Side-chain replacements in a nanobody against a bacterial N-acetyltransferase

The target is an N-acetyltransferase from an Alphaproteobacteria bacterium, and the binder is a 113-residue nanobody. All structures and outcomes here are computed predictions, not measurements.

Target sequence: MFTIRDASLSEIMKAHALVPEFGEGGDVDFAGRLSGTTSLSIIGLAGDAVAGYAVCYLKDNCTAYIWMVGTLPDYRRQGVYQQLFTHIHAWAVGQGATRLVLKTRNNKRHMLAWLVKNDFLFTEIEPQDDISQNRILTEKLI

Starting nanobody: QVQLQESGGGLVQPGGSLRLSCAASGTDISRPYGGWYRQAPGKERELVASITSYNPTKYAESVEGRFTISRDNVKNTLYLQMNSLKPEDTAMYYCRDLLSDSWGQGTQVTVSS

Backbone model:
Amino acid sequence: MFTIRDASLSEIMKAHALVPEFGEGGDVDFAGRLSGTTSLSIIGLAGDAVAGYAVCYLKDNCTAYIWMVGTLPDYRRQGVYQQLFTHIHAWAVGQGATRLVLKTRNNKRHMLAWLVKNDFLFTEIEPQDDISQNRILTEKLI
Amino acid sequence: QVQLQESGGGLVQPGGSLRLSCAASGTDISRPYGGWYRQAPGKERELVASITSYNPTKYAESVEGRFTISRDNVKNTLYLQMNSLKPEDTAMYYCRDLLSDSWGQGTQVTVSS
Repeated sequence: MFTIRDASLSEIMKAHALVPEFGEGGDVDFAGRLSGTTSLSIIGLAGDAVAGYAVCYLKDNCTAYIWMVGTLPDYRRQGVYQQLFTHIHAWAVGQGATRLVLKTRNNKRHMLAWLVKNDFLFTEIEPQDDISQNRILTEKLI
Repeated sequence: QVQLQESGGGLVQPGGSLRLSCAASGTDISRPYGGWYRQAPGKERELVASITSYNPTKYAESVEGRFTISRDNVKNTLYLQMNSLKPEDTAMYYCRDLLSDSWGQGTQVTVSS
């Protein structure tokens, strides 16, 4: 259904801007965050249309951090997320990492359910003023 | 469904060279997410080399500079060029398609004088 491929930072920034939750926010410094890292930047396509994207980098020799994952509204719950994670998993294993770590917000209920179904363990909660915005830290051994 | 078949193993003297091939068939092998692993008797299977689209290629420290992983997308074949072989390189060598998590049956490499 979806084609997953490597993407330039320019393509990632365009995909990021298409996610409604991020449309009015401040700029994310992709180049600065990824500087000096081993990283993966990928985009998911339905034909010519962007369906989702992901950006990951190694925090150390063992830990792959999934920094950004976004899906566009029209393509949510259609399997693009699974396909992005399949590529992230393959990349992380190929880089010798032994765990994936991901942080998401408590109100991302579909993402949290998907993480549970896919054997991510919740390791820590970072409280926020609004409980729905609490950050949930997760990991999966690979 | 991806099926993998290794070839190119054999007996070689120290300092020699071998080229392993991993032919893939099936629908999903067009992307460059592949790896070579090895398992010596009594040891766990270890990553030898891997290729992912945007690099860097990853090598075990013990083989860096001597082994080269490469891929022919037209033939759907992953290669491992092994130069300057040492007795400690003796193992069963497996290719792995990282996207489908598929393994080949293995090809034996034996380095002895």

The starting design sits mainly on the target helix spanning Thr86 to Gln95. The nanobody's Tyr33, in CDR1, lies against target His87, Ala90 and Trp91, with Leu98 and Leu99 of CDR3 alongside. CDR2 covers the end of the helix and reaches Asp6 on a nearby target strand.

Numbering is sequential along each chain and follows no antibody scheme. Every replacement is in the nanobody, and each mutant is built on and compared with the best design so far, called the template.

1. We begin with proline 56 to alanine in CDR2, where the proline grazes target Thr38 and Gln95. The prediction is looser binding. The mutant has no reliable placement on the target. Since proline restricts the backbone, its job may be to hold the loop in shape.

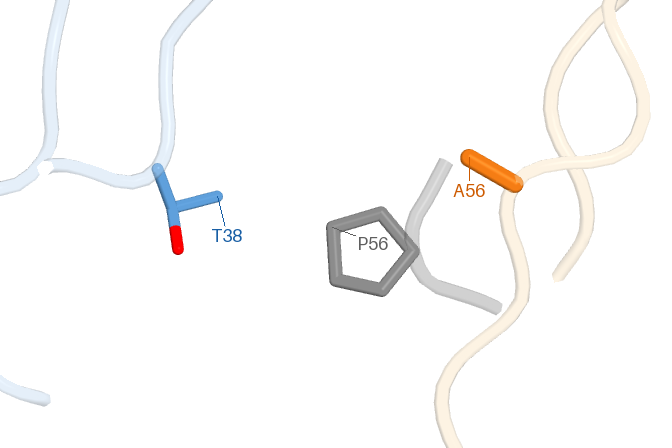
Proline 56 to alanine, overlaid on the template's pose near target Thr38, with the old side chain gray, the new one orange and the target blue. Throughout, dashed lines are the polar contacts of just the one model drawn; the description keeps to bonds found in a majority of the models.

2. Serine 50 to asparagine changes a CDR2 residue that rests on target Gly94 and hydrogen bonds to its backbone. Set against the template, the mutant is predicted to bind more weakly. Its position is uncertain, perhaps because so close an approach to the helix leaves no room for a larger side chain.

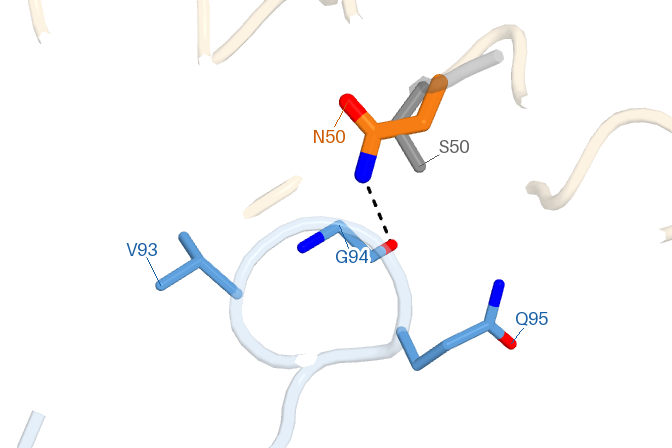
Serine 50 to asparagine, with target Val93, Gly94 and Gln95.

3. This mutant pairs tyrosine 33 to isoleucine with leucine 98 to glutamine. The tyrosine covers target His87, Ala90 and Trp91, and the leucine covers Ala90 and Val93. The pair is predicted to make a poorer binder. No dependable complex emerges. Losing the ring or putting an amide on a nonpolar patch could each be responsible.

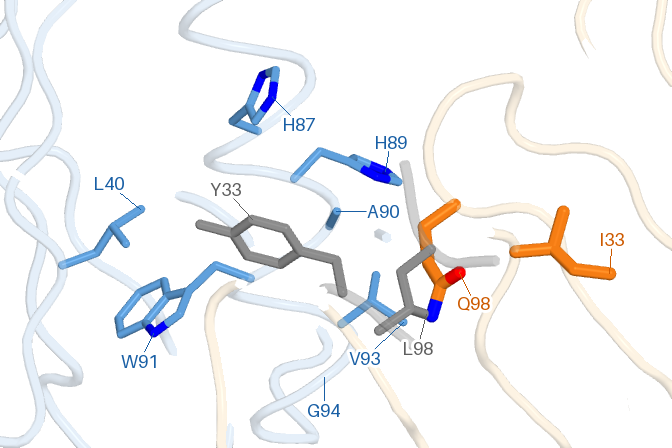
Tyrosine 33 to isoleucine and leucine 98 to glutamine, with target His87, Ala90, Trp91 and Val93.

4. Threonine 52 to leucine replaces a CDR2 residue that touches target Trp91 and hydrogen bonds to Gln95. The modelled interaction gains strength, and this mutant becomes the template. Leu52 lies against Trp91, Gly94 and Gln95, while the nanobody's Asn55 gains hydrogen bonds to target Trp91 and the Ser39 backbone. Fuller nonpolar coverage of the helix end probably outweighs the lost hydrogen bond.

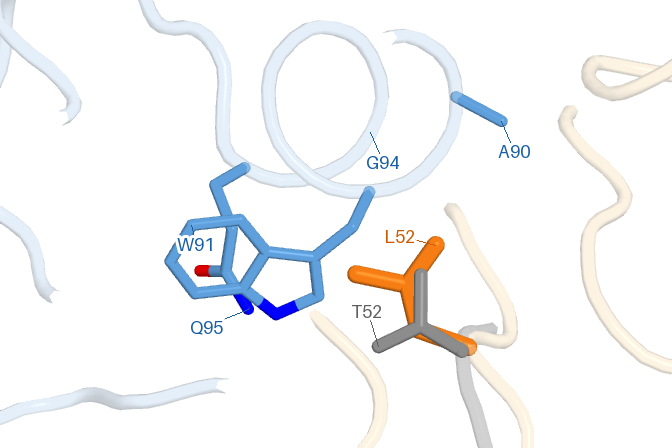
Threonine 52 to leucine, with target Trp91, Gly94 and Gln95.

5. Next come arginine 31 to phenylalanine and tyrosine 54 to tryptophan. The arginine has no lasting target contact, and the tyrosine rests on target Asp6. The predicted hold is stronger, so both replacements are carried forward. Trp54 spreads over Asp6 and Ala7 and hydrogen bonds to Asp6 through its backbone, while Phe31 stays off the target. The broader ring is a plausible cause, although neither replacement is tested alone.

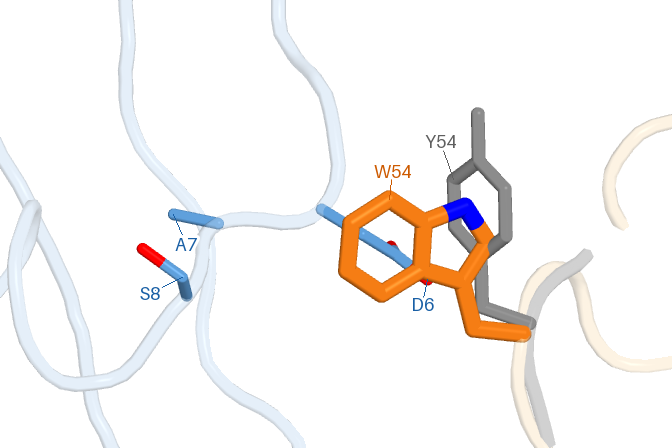
Tyrosine 54 to tryptophan, with target Asp6, Ala7 and Ser8.

6. Leucine 52 to aspartate is combined with leucine 98 to phenylalanine. The first leucine contacts target Gly94 and Gln95, the second Ala90 and Val93. The computed effect is to reduce binding greatly. The mutant finds no clear position. Burying a charge at 52 could be costly, as could fitting a rigid ring at 98.

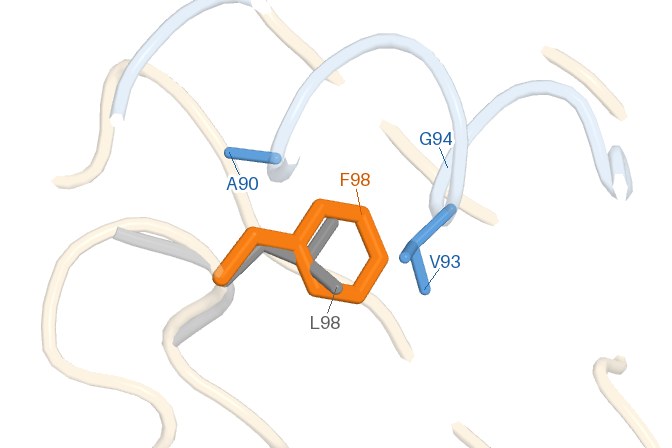
Leucine 98 to phenylalanine, overlaid on the template's pose by target Ala90, Val93 and Gly94.

7. Tyrosine 33 to phenylalanine removes only the hydroxyl from the ring lying on target His87, Ala90 and Trp91. With this replacement, we see much looser predicted binding. The complex cannot be placed reliably. The hydroxyl seems to matter, though the template shows no hydrogen bond from it to the target that would explain why.

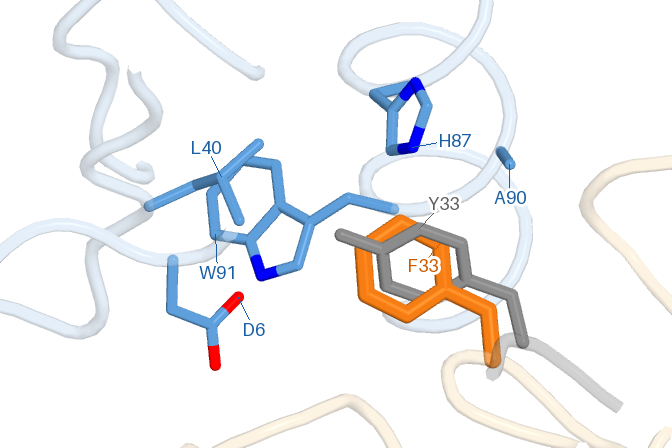
Tyrosine 33 to phenylalanine, with target His87, Ala90 and Trp91.

8. Leucine 98 to aspartate alters the side chain resting on target Ala90 and Val93. Beside the template, this mutant is expected to bind far more weakly. It has no settled binding position. Those two nonpolar residues offer nothing to a carboxylate, which would probably have to shed water to lie against them.

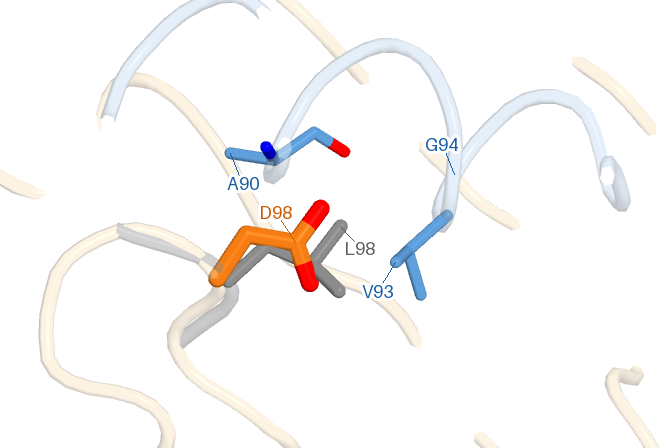
Leucine 98 to aspartate, overlaid on the template's pose by target Ala90, Val93 and Gly94.

9. Proline 32 to arginine in CDR1 comes with serine 100 to arginine in CDR3. Neither original residue keeps a contact with the target. The pair is predicted to make a much better binder, which becomes the template. Arg32 hydrogen bonds to the backbone of target Ile4, Arg100 makes no steady contact, and the nanobody's Leu47 now touches target Gly94. The gain could come from new contacts or from freeing CDR1 of the proline's constraint, and position 100 may also contribute.

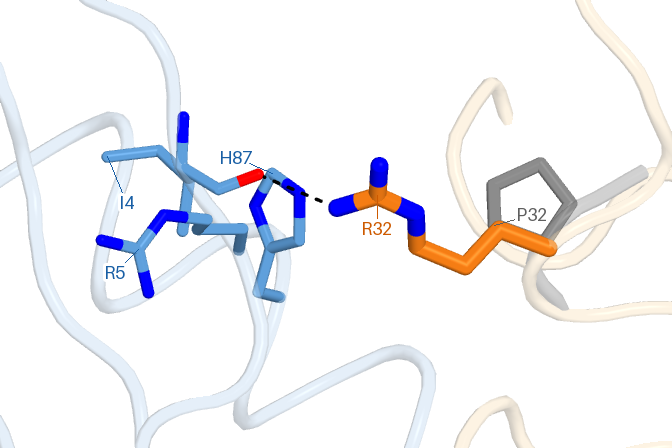
Proline 32 to arginine, with target Ile4, Arg5 and His87.

10. We now try arginine 32 to leucine and arginine 100 to threonine. Of the two arginines, only Arg32 engages the target, at the Ile4 backbone. The modelled interaction keeps about the same strength, and the template stays.

Leu32 only brushes target His87, and Thr100 remains off the target. The nanobody's Tyr33 gains a hydrogen bond to His87, and Trp54 trades target Ala7 for Arg5 and Ile42. Ser53 and Asn55 lose their bonds to target Asp6 and Gln95. Neither arginine appears essential, so the preceding gain may owe more to removing the original residues, perhaps the proline.

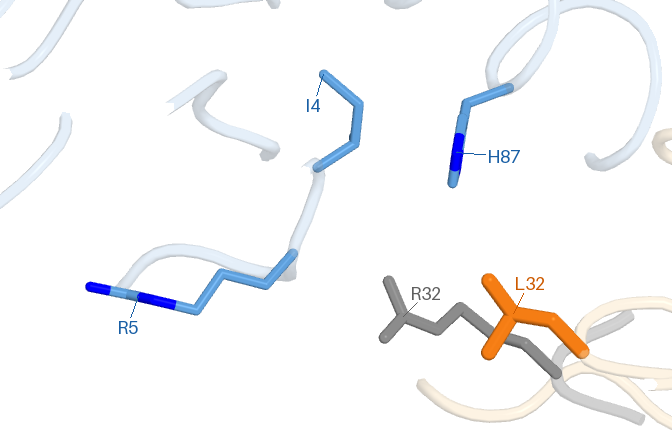
Arginine 32 to leucine, with target Ile4, Arg5 and His87.

11. This mutant carries serine 53 to phenylalanine and leucine 99 to histidine. The serine hydrogen bonds to target Asp6, and the leucine sits against Thr86 and His87. The predicted hold is far weaker. No convincing complex forms. Phenylalanine cannot make the serine's bond, and histidine is more polar than leucine, so either could be at fault.

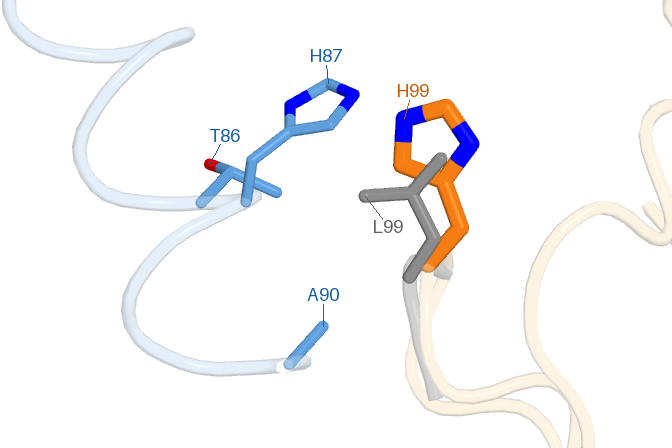
Leucine 99 to histidine, overlaid on the template's pose by target Thr86, His87 and Ala90.

12. Tyrosine 33 to arginine is paired with arginine 96 to leucine. The tyrosine lies on target His87, Ala90 and Trp91, while Arg96, in CDR3, just reaches Val93. Together they are predicted to reduce binding sharply. The mutant's placement is unresolved. A flexible, charged chain is probably a poor substitute for the ring, but the replacement at 96 may share the blame.

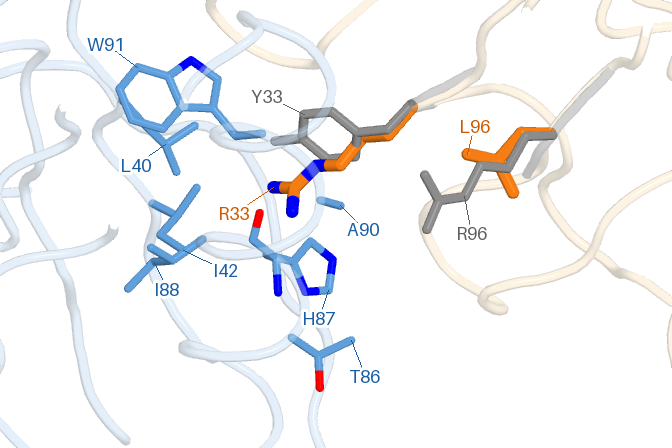
Tyrosine 33 to arginine and arginine 96 to leucine, overlaid on the template's pose near target His87, Ala90 and Trp91.

13. Isoleucine 29 to asparagine in CDR1 accompanies threonine 57 to proline in CDR2. Neither original residue has a regular target contact. When we introduce both, predicted binding is tighter, and they join the template.

The new residues also stay off the target. However, the nanobody's Tyr33 gains a hydrogen bond to target His87, Trp54 gains one to Asp6, and Leu52 regains contact with Trp91, while Leu47 leaves Gly94. The effect is presumably indirect, perhaps through a stiffer CDR2 or a more polar CDR1 surface.

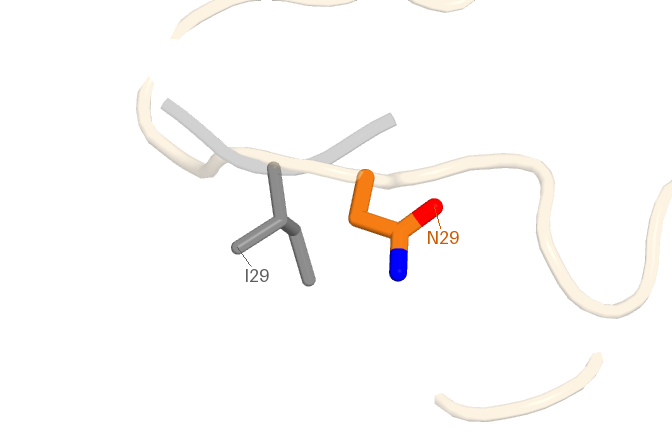
Isoleucine 29 to asparagine, with no target residue close enough to be drawn.

14. Tyrosine 33 to phenylalanine is now combined with serine 53 to threonine. In this template, Tyr33 lies on target His87, Ala90 and Trp91 and hydrogen bonds to His87, while Ser53 bonds to Asp6. The mutant is predicted to bind more weakly than the template.

Phe33 keeps Ala90 and Trp91 but loses His87, and Thr53 makes no steady contact. Neighbors shift too: the nanobody's Trp54 moves from target Ala7 to Arg5 and Leu40, Leu52 leaves Trp91, and Asn55 loses its bond to Gln95. The result fits the earlier cost of removing the Tyr33 hydroxyl, though the threonine's share is unknown.

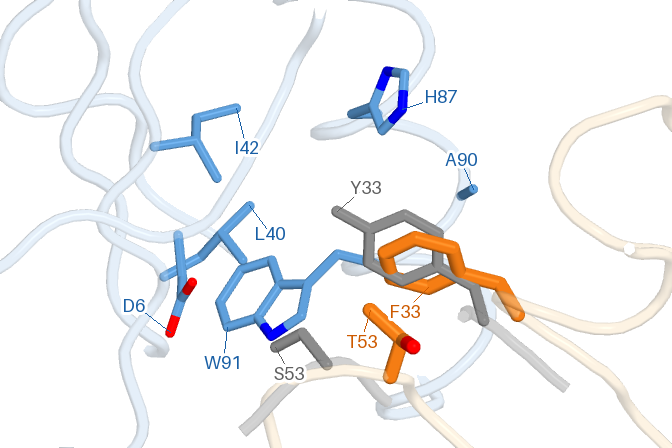
Tyrosine 33 to phenylalanine and serine 53 to threonine, with target Asp6, His87, Ala90 and Trp91.

15. Leucine 52 to glutamine changes the residue covering target Trp91, Gly94 and Gln95. It is expected to leave the nanobody a poorer binder. Gln52 touches the same residues and adds hydrogen bonds to Gln95 and the Gly94 backbone, while the nanobody's Leu98 loses contact with Gly94. Extra hydrogen bonds need not help, and these may fail to repay the cost of taking an amide out of water.

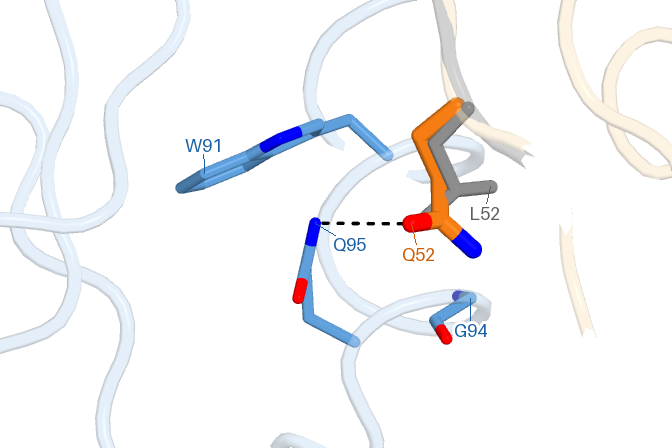
Leucine 52 to glutamine, with target Trp91, Gly94 and Gln95.

16. Leucine 52 to isoleucine comes with arginine 96 to leucine. Leu52 covers target Trp91, Gly94 and Gln95, and Arg96 lightly touches Val93. The modelled interaction loses much of its strength. Ile52 keeps all three contacts, but Leu96 has no steady one, and the nanobody's Leu98 comes away from target Val93 and Gly94. Both mutants carrying Leu96 fare badly, suggesting that Arg96 supports CDR3, although isoleucine's different branching could also matter.

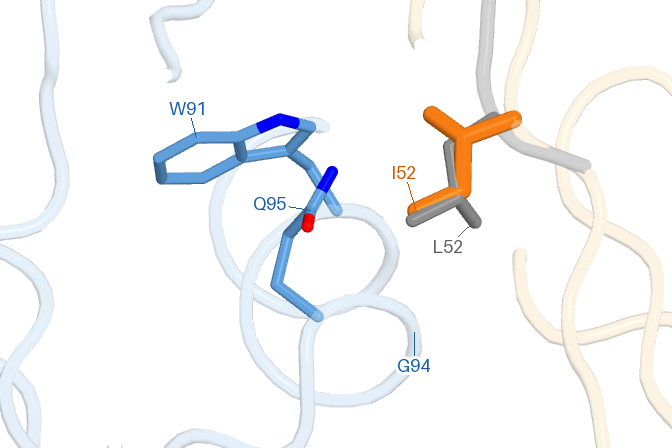
Leucine 52 to isoleucine, with target Trp91, Gly94 and Gln95.

The best design is mutant 13, which carries Asn29, Phe31, Arg32, Leu52, Trp54, Pro57 and Arg100. It is predicted to bind far better than the starting nanobody, and its interface is modelled with confidence.

Final nanobody: QVQLQESGGGLVQPGGSLRLSCAASGTDNSFRYGGWYRQAPGKERELVASILSWNPPKYAESVEGRFTISRDNVKNTLYLQMNSLKPEDTAMYYCRDLLRDSWGQGTQVTVSS

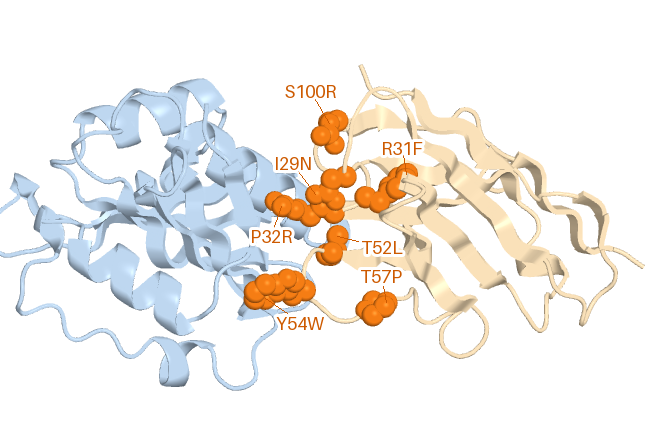
The final complex, with the target pale blue, the nanobody pale orange and the side chains that differ from the start as orange spheres.

Against this target, the predictions favor a binder that covers the helix from Thr86 to Gln95 with closely fitting, largely nonpolar side chains. They favor tyrosine at binder position 33, with its ring on target Ala90 and Trp91 and its hydroxyl near His87. Leucine suits position 52, over Trp91, Gly94 and Gln95, and position 98, over Ala90 and Val93. Leu99 completes the coverage at Thr86 and His87.

Around this core, the predictions favor a small serine at 50 for the target's Gly94 backbone and proline at 56. In the best design, binder Asn55 bonds to target Ser39, Trp91 and Gln95, and Lys58 to the Gln95 backbone. On evidence from paired replacements, Ser53 and Trp54 suit target Asp6, Arg96 is worth keeping, and position 32 can take arginine or leucine in place of proline. The replacements to avoid are those that remove the Tyr33 hydroxyl, enlarge Ser50, or put polar or charged side chains at 52 or 98.